The target, a helix-turn-helix transcriptional regulator from an unclassified Symploca: MMKNDIGVLGQVLTQQVLAQIEQDLTEVEANNPYKRQAKIIRFLREMKRLDQKQLGQLLGVDHSTISRYERLGCNDFKVICRLARIFGISLDVFSV

The starting design, a 92-residue minibinder: MKKKLKYKITAFLRPDENGNFVAYAAIEDEEGYSAPSKVDGFIIPKGKLPYNPYSGRESYELELDKKDKKKLEKLTEKKAKEVIKEIEKKLQ

In silico complex, binder last:
């Protein structure tokens, strides 16, 4: 994981995203790391006002791949690293 | 002598657990980091707006009538000002 150089606002974003996701998770989702991750990816994309095609362009994948990540999570560590950079948050947010 | 911080303020809507739409202020700094904050007092009943989480964010914003758009803008600005004050206190 890269060292954190995202500043104070990035740290606030990480905390607010985690708090919001914890409020929105069912018990089943909270206990399934990939379902938790999927909700986090969708929340961050919507906050940045990106549609799935735009996020896909940033990652080099089709919008259908983004749709799958947002339903099932992502098991590709390279993609997770790119998402953390795109959104300016800690890699730990995506832990599975 | 502190630099004047510039923020980009936008709104986005999400369905809550009951399917009603609630709003968030997204407060973005010049480097692109964003912090969400829920907008108080704005709710759109379930079924009044389409929701397409994959590509339709802008479409439900287009479906808001003039009264709801104006209300959203005012409440988003109010929330953003509150959050910006808190952020700037933390930076001191």
């Amino acid at each position: 994981m890269m060292k954190n150089d995202i500043g104070v606002l990035g740290q606030v974003l990480t905390q607010q995203v985690l708090a919001q996701i914890e409020q929105d998770l069912t018990e089943v989702e909270a206990n399934n790391p990939y379902k938790r991750q999927a909700k986090i990816i969708r929340f961050l994309r919507e906050m940045k006002r990106l549609d799935q095609k735009q996020l896909g362009q940033l990652l080099g994948v089709d919008h259908s791949t983004i749709s799958r990540y947002e339903r099932l999570g992502c098991n590709d560590f390279k993609v997770i690293c790119r998402l953390a950079r795109i959104f300016g948050i800690s890699l730990d947010v995506f832990s599975v | 002598m502190k630099k004047k911080l510039k923020y980009k303020i936008t709104a986005f809507l999400r369905p809550d657990e009951n399917g009603n739409f609630v709003a968030y202020a997204a407060i973005e700094d010049e480097e692109g980091y964003s912090a969400p904050s829920k907008v108080d007092g704005f709710i759109i009943p379930k079924g009044k707006l389409p929701y397409n989480p994959y590509s339709g964010r802008e479409s439900y914003e287009l479906e808001l009538d003039k009264k709801d758009k104006k209300k959203l803008e005012k409440l988003t600005e109010k929330k953003a000002k509150e959050v910006i004050k808190e952020i700037e206190k933390k930076l001191q």

The site was largely helical. The binder's strands covered a hydrophobic patch at target Phe43 and Met47 and reached toward target Ile6, Leu9 and Gly88. Nearby, target Glu46 and Arg49 formed salt bridges with binder Arg14 and Glu61, respectively. All structures and outcomes here came from computation, not experiment. Each round edited the best design so far, called the parent.

Round 1, p.Tyr33Trp + p.Pro36His, was computed to be unfavorable. On the binder's third strand, Tyr33 had rested against target Ile6, Gly10 and Gly88, and Pro36 against target Phe43 and Met47. The variant could not be placed reliably, perhaps because the larger rings crowded these surfaces.

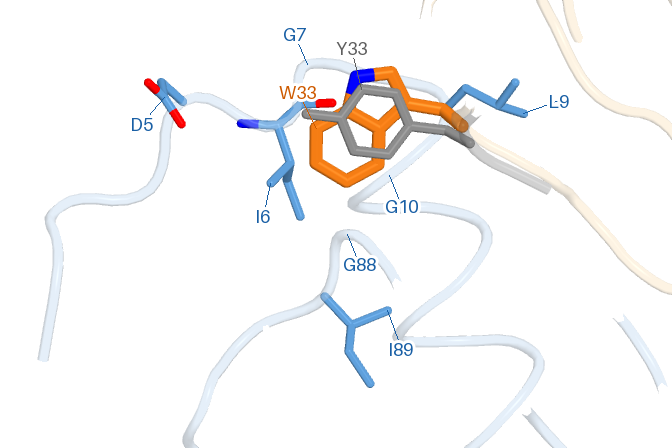
The p.Tyr33Trp edit on the parent's pose, old side chain gray and new orange, with target Ile6, Gly10 and Gly88 in blue. Here and below, any dashes link polar atoms that lie close in one sampled model; some don't hold up in repeat predictions, and the text doesn't count them.

Round 2, p.Pro36Ser + p.Lys90Ala, was computed to be neutral and was not kept. Binder Ser36 only grazed the patch that proline had covered, while Ala90, on the second helix, settled closer to target Val12. A small loss and gain may have cancelled.

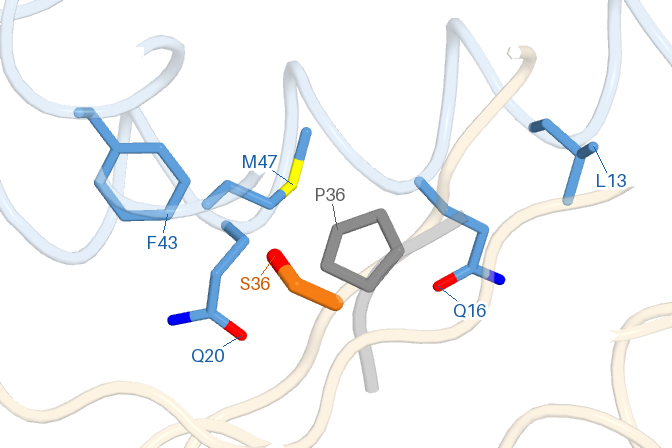
The p.Pro36Ser edit near target Gln20, Phe43 and Met47.

In round 3, p.Asp29Leu + p.Gly32Trp was expected to give a much weaker binder. Binder Asp29, on the second strand, had touched target Leu9, and the Gly32 backbone had hydrogen-bonded to target Lys48. No dependable complex emerged. Leucine should suit a leucine neighbor, but tryptophan may not have tolerated glycine's backbone shape.

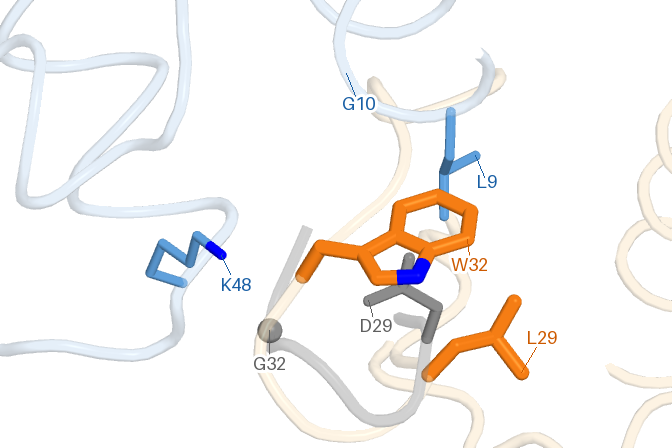
The p.Asp29Leu + p.Gly32Trp edits on the parent's pose, with target Leu9, Gly10 and Lys48.

Round 4 brought p.Ala26Ser + p.Gly32Asn, computed to be strongly unfavorable. Its placement was uncertain. Binder Ala26 had lain at the edge of target Met47, where a hydroxyl might lack a partner, and the glycine that bonded to target Lys48 was again replaced.

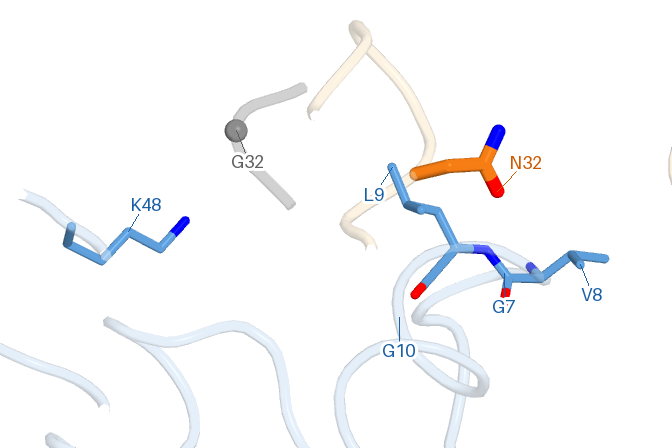
The p.Gly32Asn edit on the parent's pose, near target Leu9 and Lys48.

A much weaker binder was expected from round 5, p.Asp29Glu + p.Tyr51Phe. Phenylalanine lacks the hydroxyl with which the binder's loop residue Tyr51 presumably bonded to target Glu46, and glutamate lengthened the acid beside target Leu9. Without a trustworthy model, neither cause could be singled out.

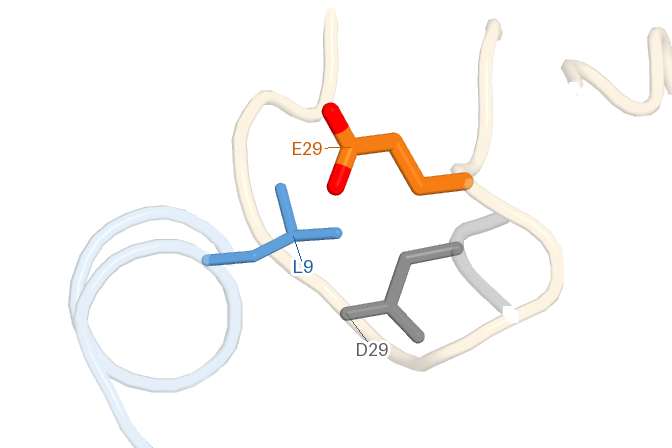
The p.Asp29Glu edit on the parent's pose, beside target Leu9.

Round 6, p.Arg14Lys + p.Pro53Lys, was computed to be highly unfavorable, with no clear binding mode. Binder Arg14, on the first strand, had lain against target Phe43 while pairing with Glu46; lysine keeps the charge but loses the flat guanidinium group. Replacing binder Pro53, next to target Arg42 and Arg45, may have added repulsion and loosened the loop.

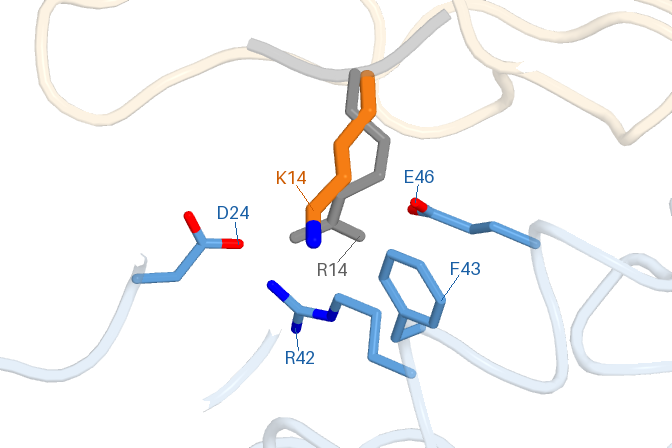
The p.Arg14Lys edit on the parent's pose, with target Phe43 and Glu46.

The round 7 variant, p.Arg14Glu + p.Ala26Thr + p.Glu61Gln, was expected to bind far more weakly. It removed the binder's charge partners for target Glu46 and Arg49 and set an acid opposite Glu46, plausibly explaining why it found no settled position.

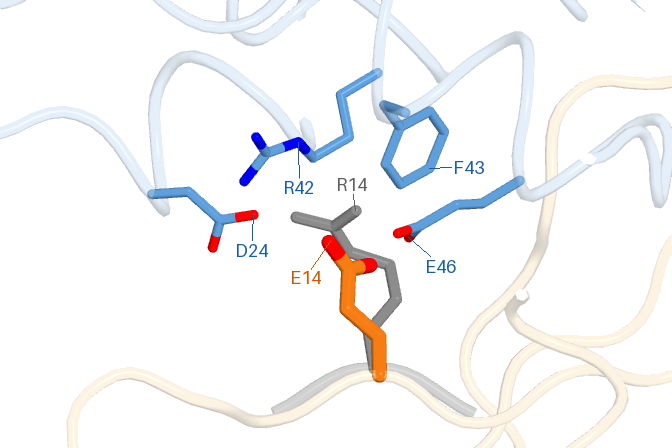
The p.Arg14Glu edit on the parent's pose, near target Arg42, Phe43 and Glu46.

Round 8, p.Leu5Met + p.Tyr33Asn + p.Tyr54Ser, was computed to be strongly favorable and became the parent. Binder Met5, like the leucine before it, made no steady contact, and Asn33 only skimmed the target where tyrosine had packed. In the binder's loop, Ser54 kept the backbone hydrogen bond to target Gln52 but lost touch with target Ser67. These contacts did not explain the gain.

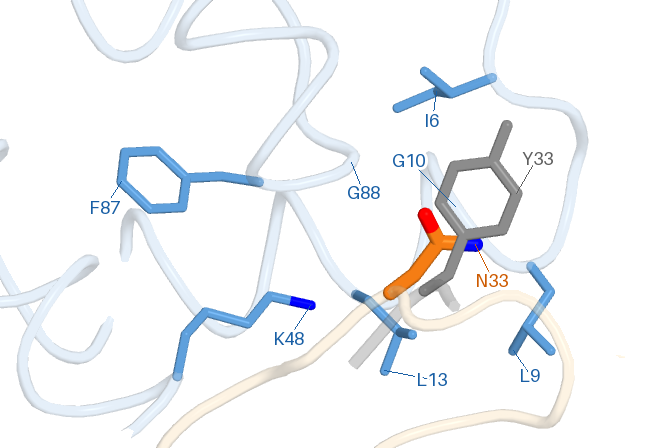
The p.Tyr33Asn edit among target Gly10, Leu13, Lys48 and Gly88.

In round 9, p.Ser37Val + p.Glu58Val left expected binding about unchanged, and the parent stayed. Binder position 37 remained at the fringe of target Gln16 and Gln20. Valine at 58 gave up a salt bridge to target Arg49, suggesting that this pairing was dispensable.

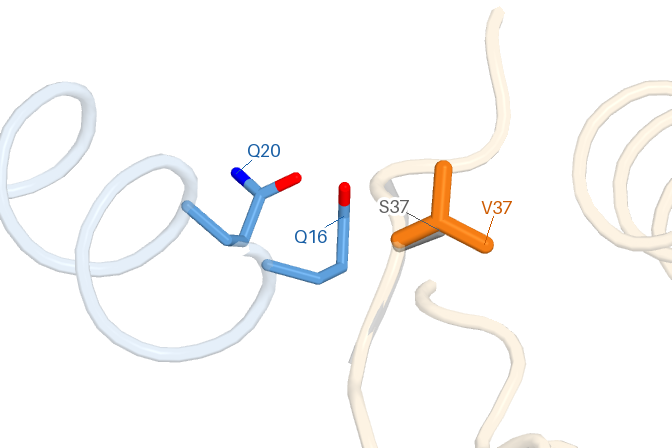
The p.Ser37Val edit beside target Gln16 and Gln20.

Round 10, p.Asn33Tyr + p.Pro36Ala, was expected to give a much stronger binder, and both edits were carried forward. The restored Tyr33 spread over target Ile6, Gly10, Leu13, Gly88 and Ile89. Binder Ala36 covered less than proline but kept its contact with target Phe43 and its backbone hydrogen bond to target Gln16.

Elsewhere, binder Ile27 and Ile87 now met target Leu13, and binder Glu28 paired with target Lys48, while binder Glu58 left target Arg49. Alanine suits a regular strand better than proline and may have let the sheet settle, though neither edit was tested alone.

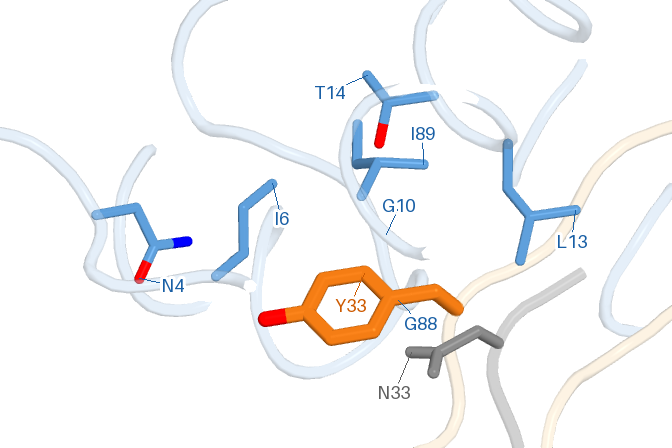
The p.Asn33Tyr edit among target Ile6, Gly10, Leu13, Gly88 and Ile89.

Round 11, p.Phe12Lys + p.Ser34Leu, was computed to be strongly unfavorable and yielded no reliable complex. Binder Phe12 had covered target Phe43, Glu46 and Met47, and binder Ser34 had hydrogen-bonded to target Lys48. Burying a charge and losing a small polar partner could each have been costly.

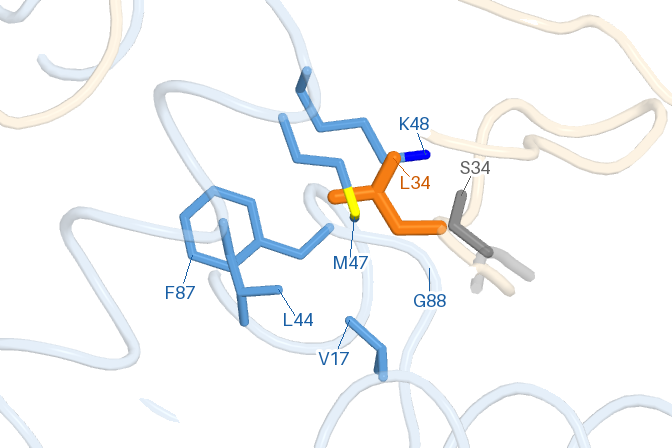
The p.Ser34Leu edit on the parent's pose, near target Met47 and Lys48.

For round 12, p.Ser54Lys + p.Gly56Pro, the computed effect was negligible, so neither edit was kept. Binder Lys54 lost a backbone hydrogen bond to target Arg45 but preserved the one to Gln52, and binder Pro56 gained contact with target Glu46. A bond between backbones can survive a very different side chain.

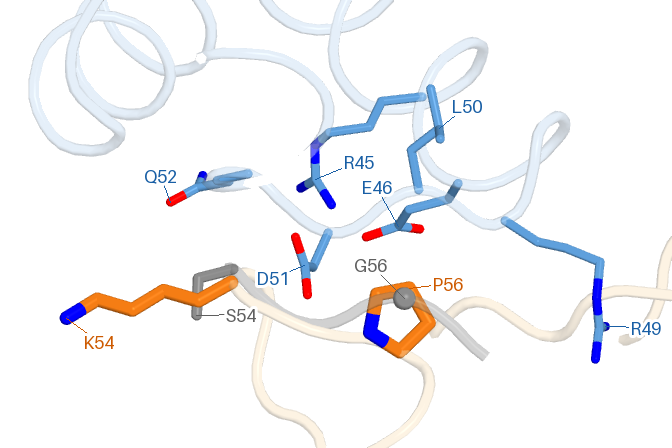
The p.Ser54Lys + p.Gly56Pro edits with target Arg45, Glu46 and Gln52.

Round 13 combined p.Asp29Glu + p.Arg57His + p.Ile87Tyr, and a far weaker binder was expected. Binder Asp29 and Ile87 had both adjoined target Leu13, where larger residues might not fit. Histidine should have eased the repulsion between binder Arg57 and target Arg49, yet the variant had no convincing placement.

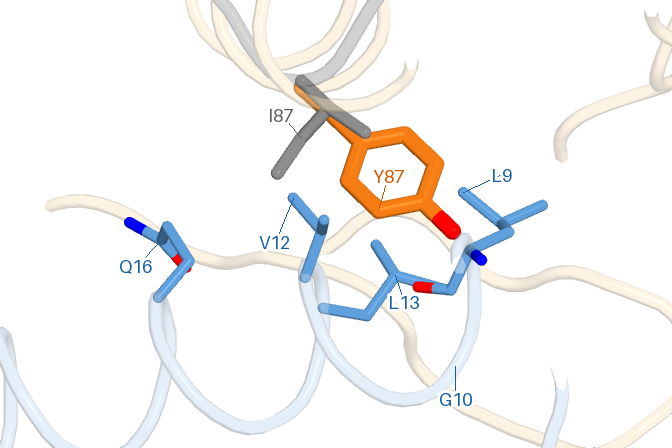
The p.Ile87Tyr edit on the parent's pose, with target Val12, Leu13 and Gln16.

In round 14, p.Ala35Met + p.Pro53Tyr + p.Arg57Glu was computed to be highly unfavorable, leaving the geometry in doubt. Binder Ala35 had nestled against target Leu13 and Gln16, and the Pro53 backbone had bonded to target Arg45. Added bulk may have outweighed any attraction between the new glutamate and target Arg49.

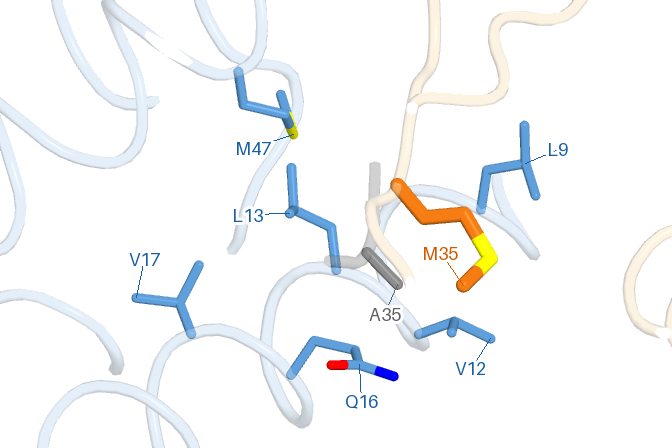
The p.Ala35Met edit near target Leu13 and Gln16.

Much weaker binding was expected for round 15, p.Ala36Gln + p.Ser54His, which could not be positioned with confidence. Binder position 54 had already accepted varied side chains, so glutamine crowding target Gln16 and Phe43 seemed the likelier cause.

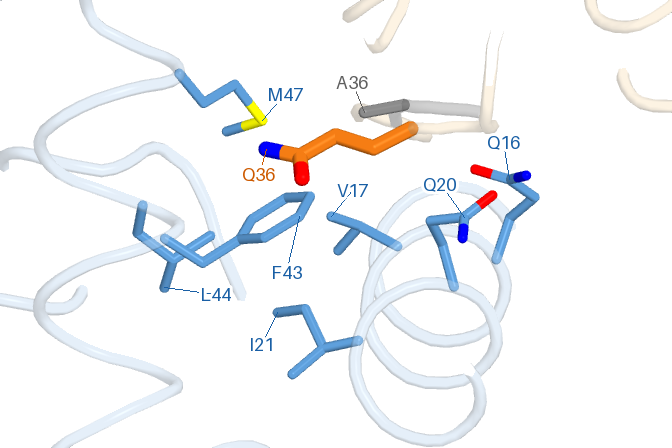
The p.Ala36Gln edit on the parent's pose, among target Gln16, Val17 and Phe43.

Round 16, p.Met5Ala + p.Ala36Val, was computed to be strongly unfavorable. Binder position 5 lost a faint contact with target Leu9. Val36 added contacts with target Val17 and Gln20, but binder Ile27 parted from target Leu13, and binder Ile87 from target Gln16. The branched valine may have wedged the neighboring surfaces apart.

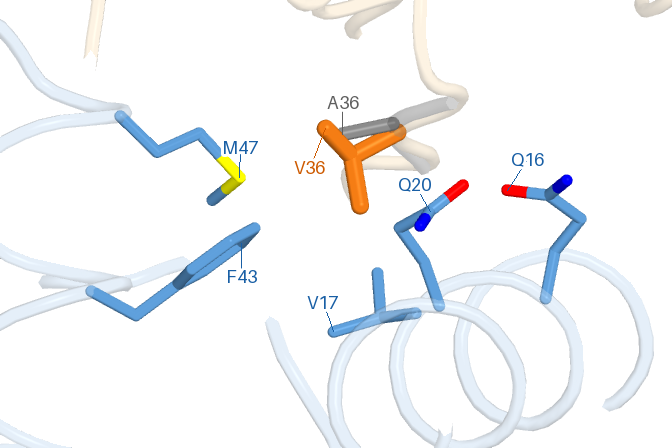
The p.Ala36Val edit with target Val17, Gln20 and Phe43.

The round 17 variant, p.Tyr33Asp + p.Ala36Pro, was expected to be a much weaker binder and lacked a credible bound model. Earlier parents had carried Pro36, which pointed suspicion at aspartate, a charge facing the largely nonpolar surface around target Leu13 and Gly88.

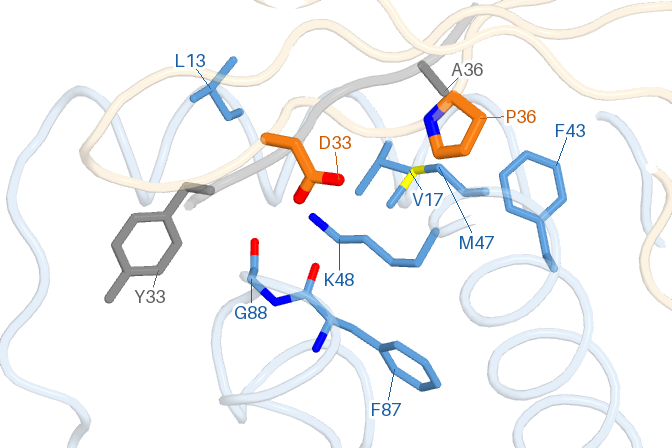
The p.Tyr33Asp + p.Ala36Pro edits on the parent's pose, near target Leu13, Phe43 and Gly88.

Round 18, p.Tyr51Asp + p.Gly56Tyr, was computed to be very unfavorable, with an unresolved binding mode. Both binder loop residues had touched the target only lightly. Aspartate might have repelled target Glu46, or tyrosine might have lacked room near target Arg49 and Leu50.

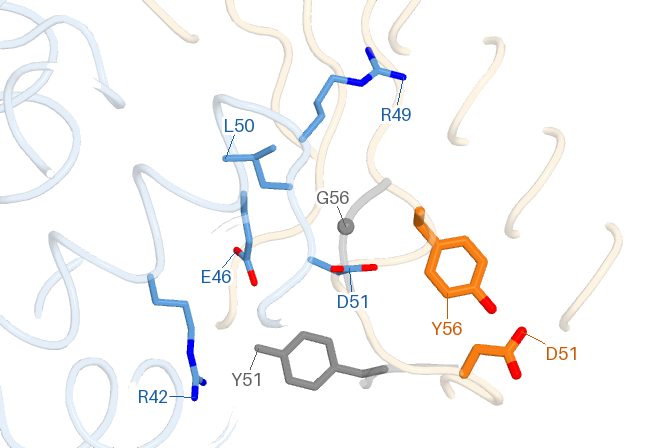
The p.Tyr51Asp + p.Gly56Tyr edits on the parent's pose, with target Glu46, Arg49 and Leu50.

In round 19, p.Phe12Tyr + p.Ala36Gly was expected to give a far weaker binder. Both original residues had contacted target Phe43. The new arrangement was uncertain, but tyrosine could have buried an unpaired hydroxyl, while glycine removed a methyl group and may have made the strand too flexible.

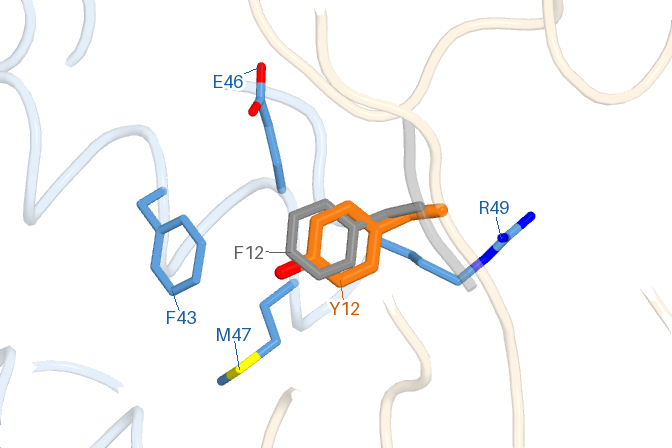
The p.Phe12Tyr edit beside target Phe43, Glu46 and Met47.

The best design overall came from round 10 and differed from the start by p.Leu5Met + p.Pro36Ala + p.Tyr54Ser: MKKKMKYKITAFLRPDENGNFVAYAAIEDEEGYSAASKVDGFIIPKGKLPYNPSSGRESYELELDKKDKKKLEKLTEKKAKEVIKEIEKKLQ

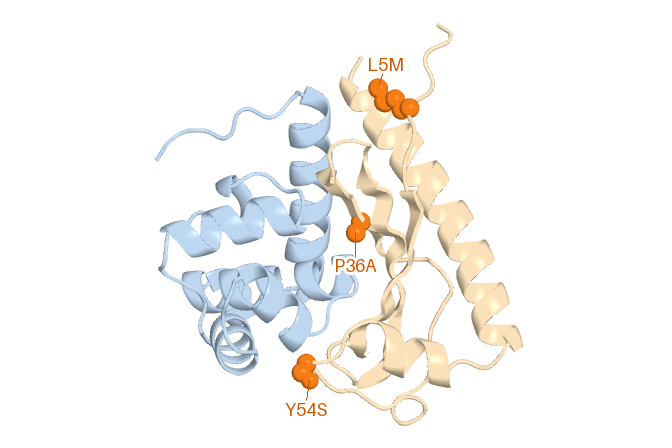
The final complex, target pale blue and binder pale orange, with side chains that differ from the start as orange spheres.

The predictions favored a binder with closely fitted strands: Phe12 over target Phe43 and Met47, Tyr33 across the surface around target Leu13 and Gly88, and small residues at 34 to 36, with alanine at 36 in the best combination. Binder Ile27 and Ile87 added nonpolar cover for target Leu13. Around this core, binder Arg14, Glu28, Lys38 and Glu61 complemented target Glu46, Lys48, Asp24 and Arg49, respectively, while binder loop residues 53 to 55 held target Arg45 and Gln52 mainly through backbone bonds.

The predictions disfavored variants that replaced binder Phe12, Arg14, Asp29, Gly32, Tyr51 or Pro53, put an acid at 33, enlarged 34, 35 or 87, or placed histidine, glutamine, valine or glycine at 36. Because edits always came in groups, each of these preferences remained an inference.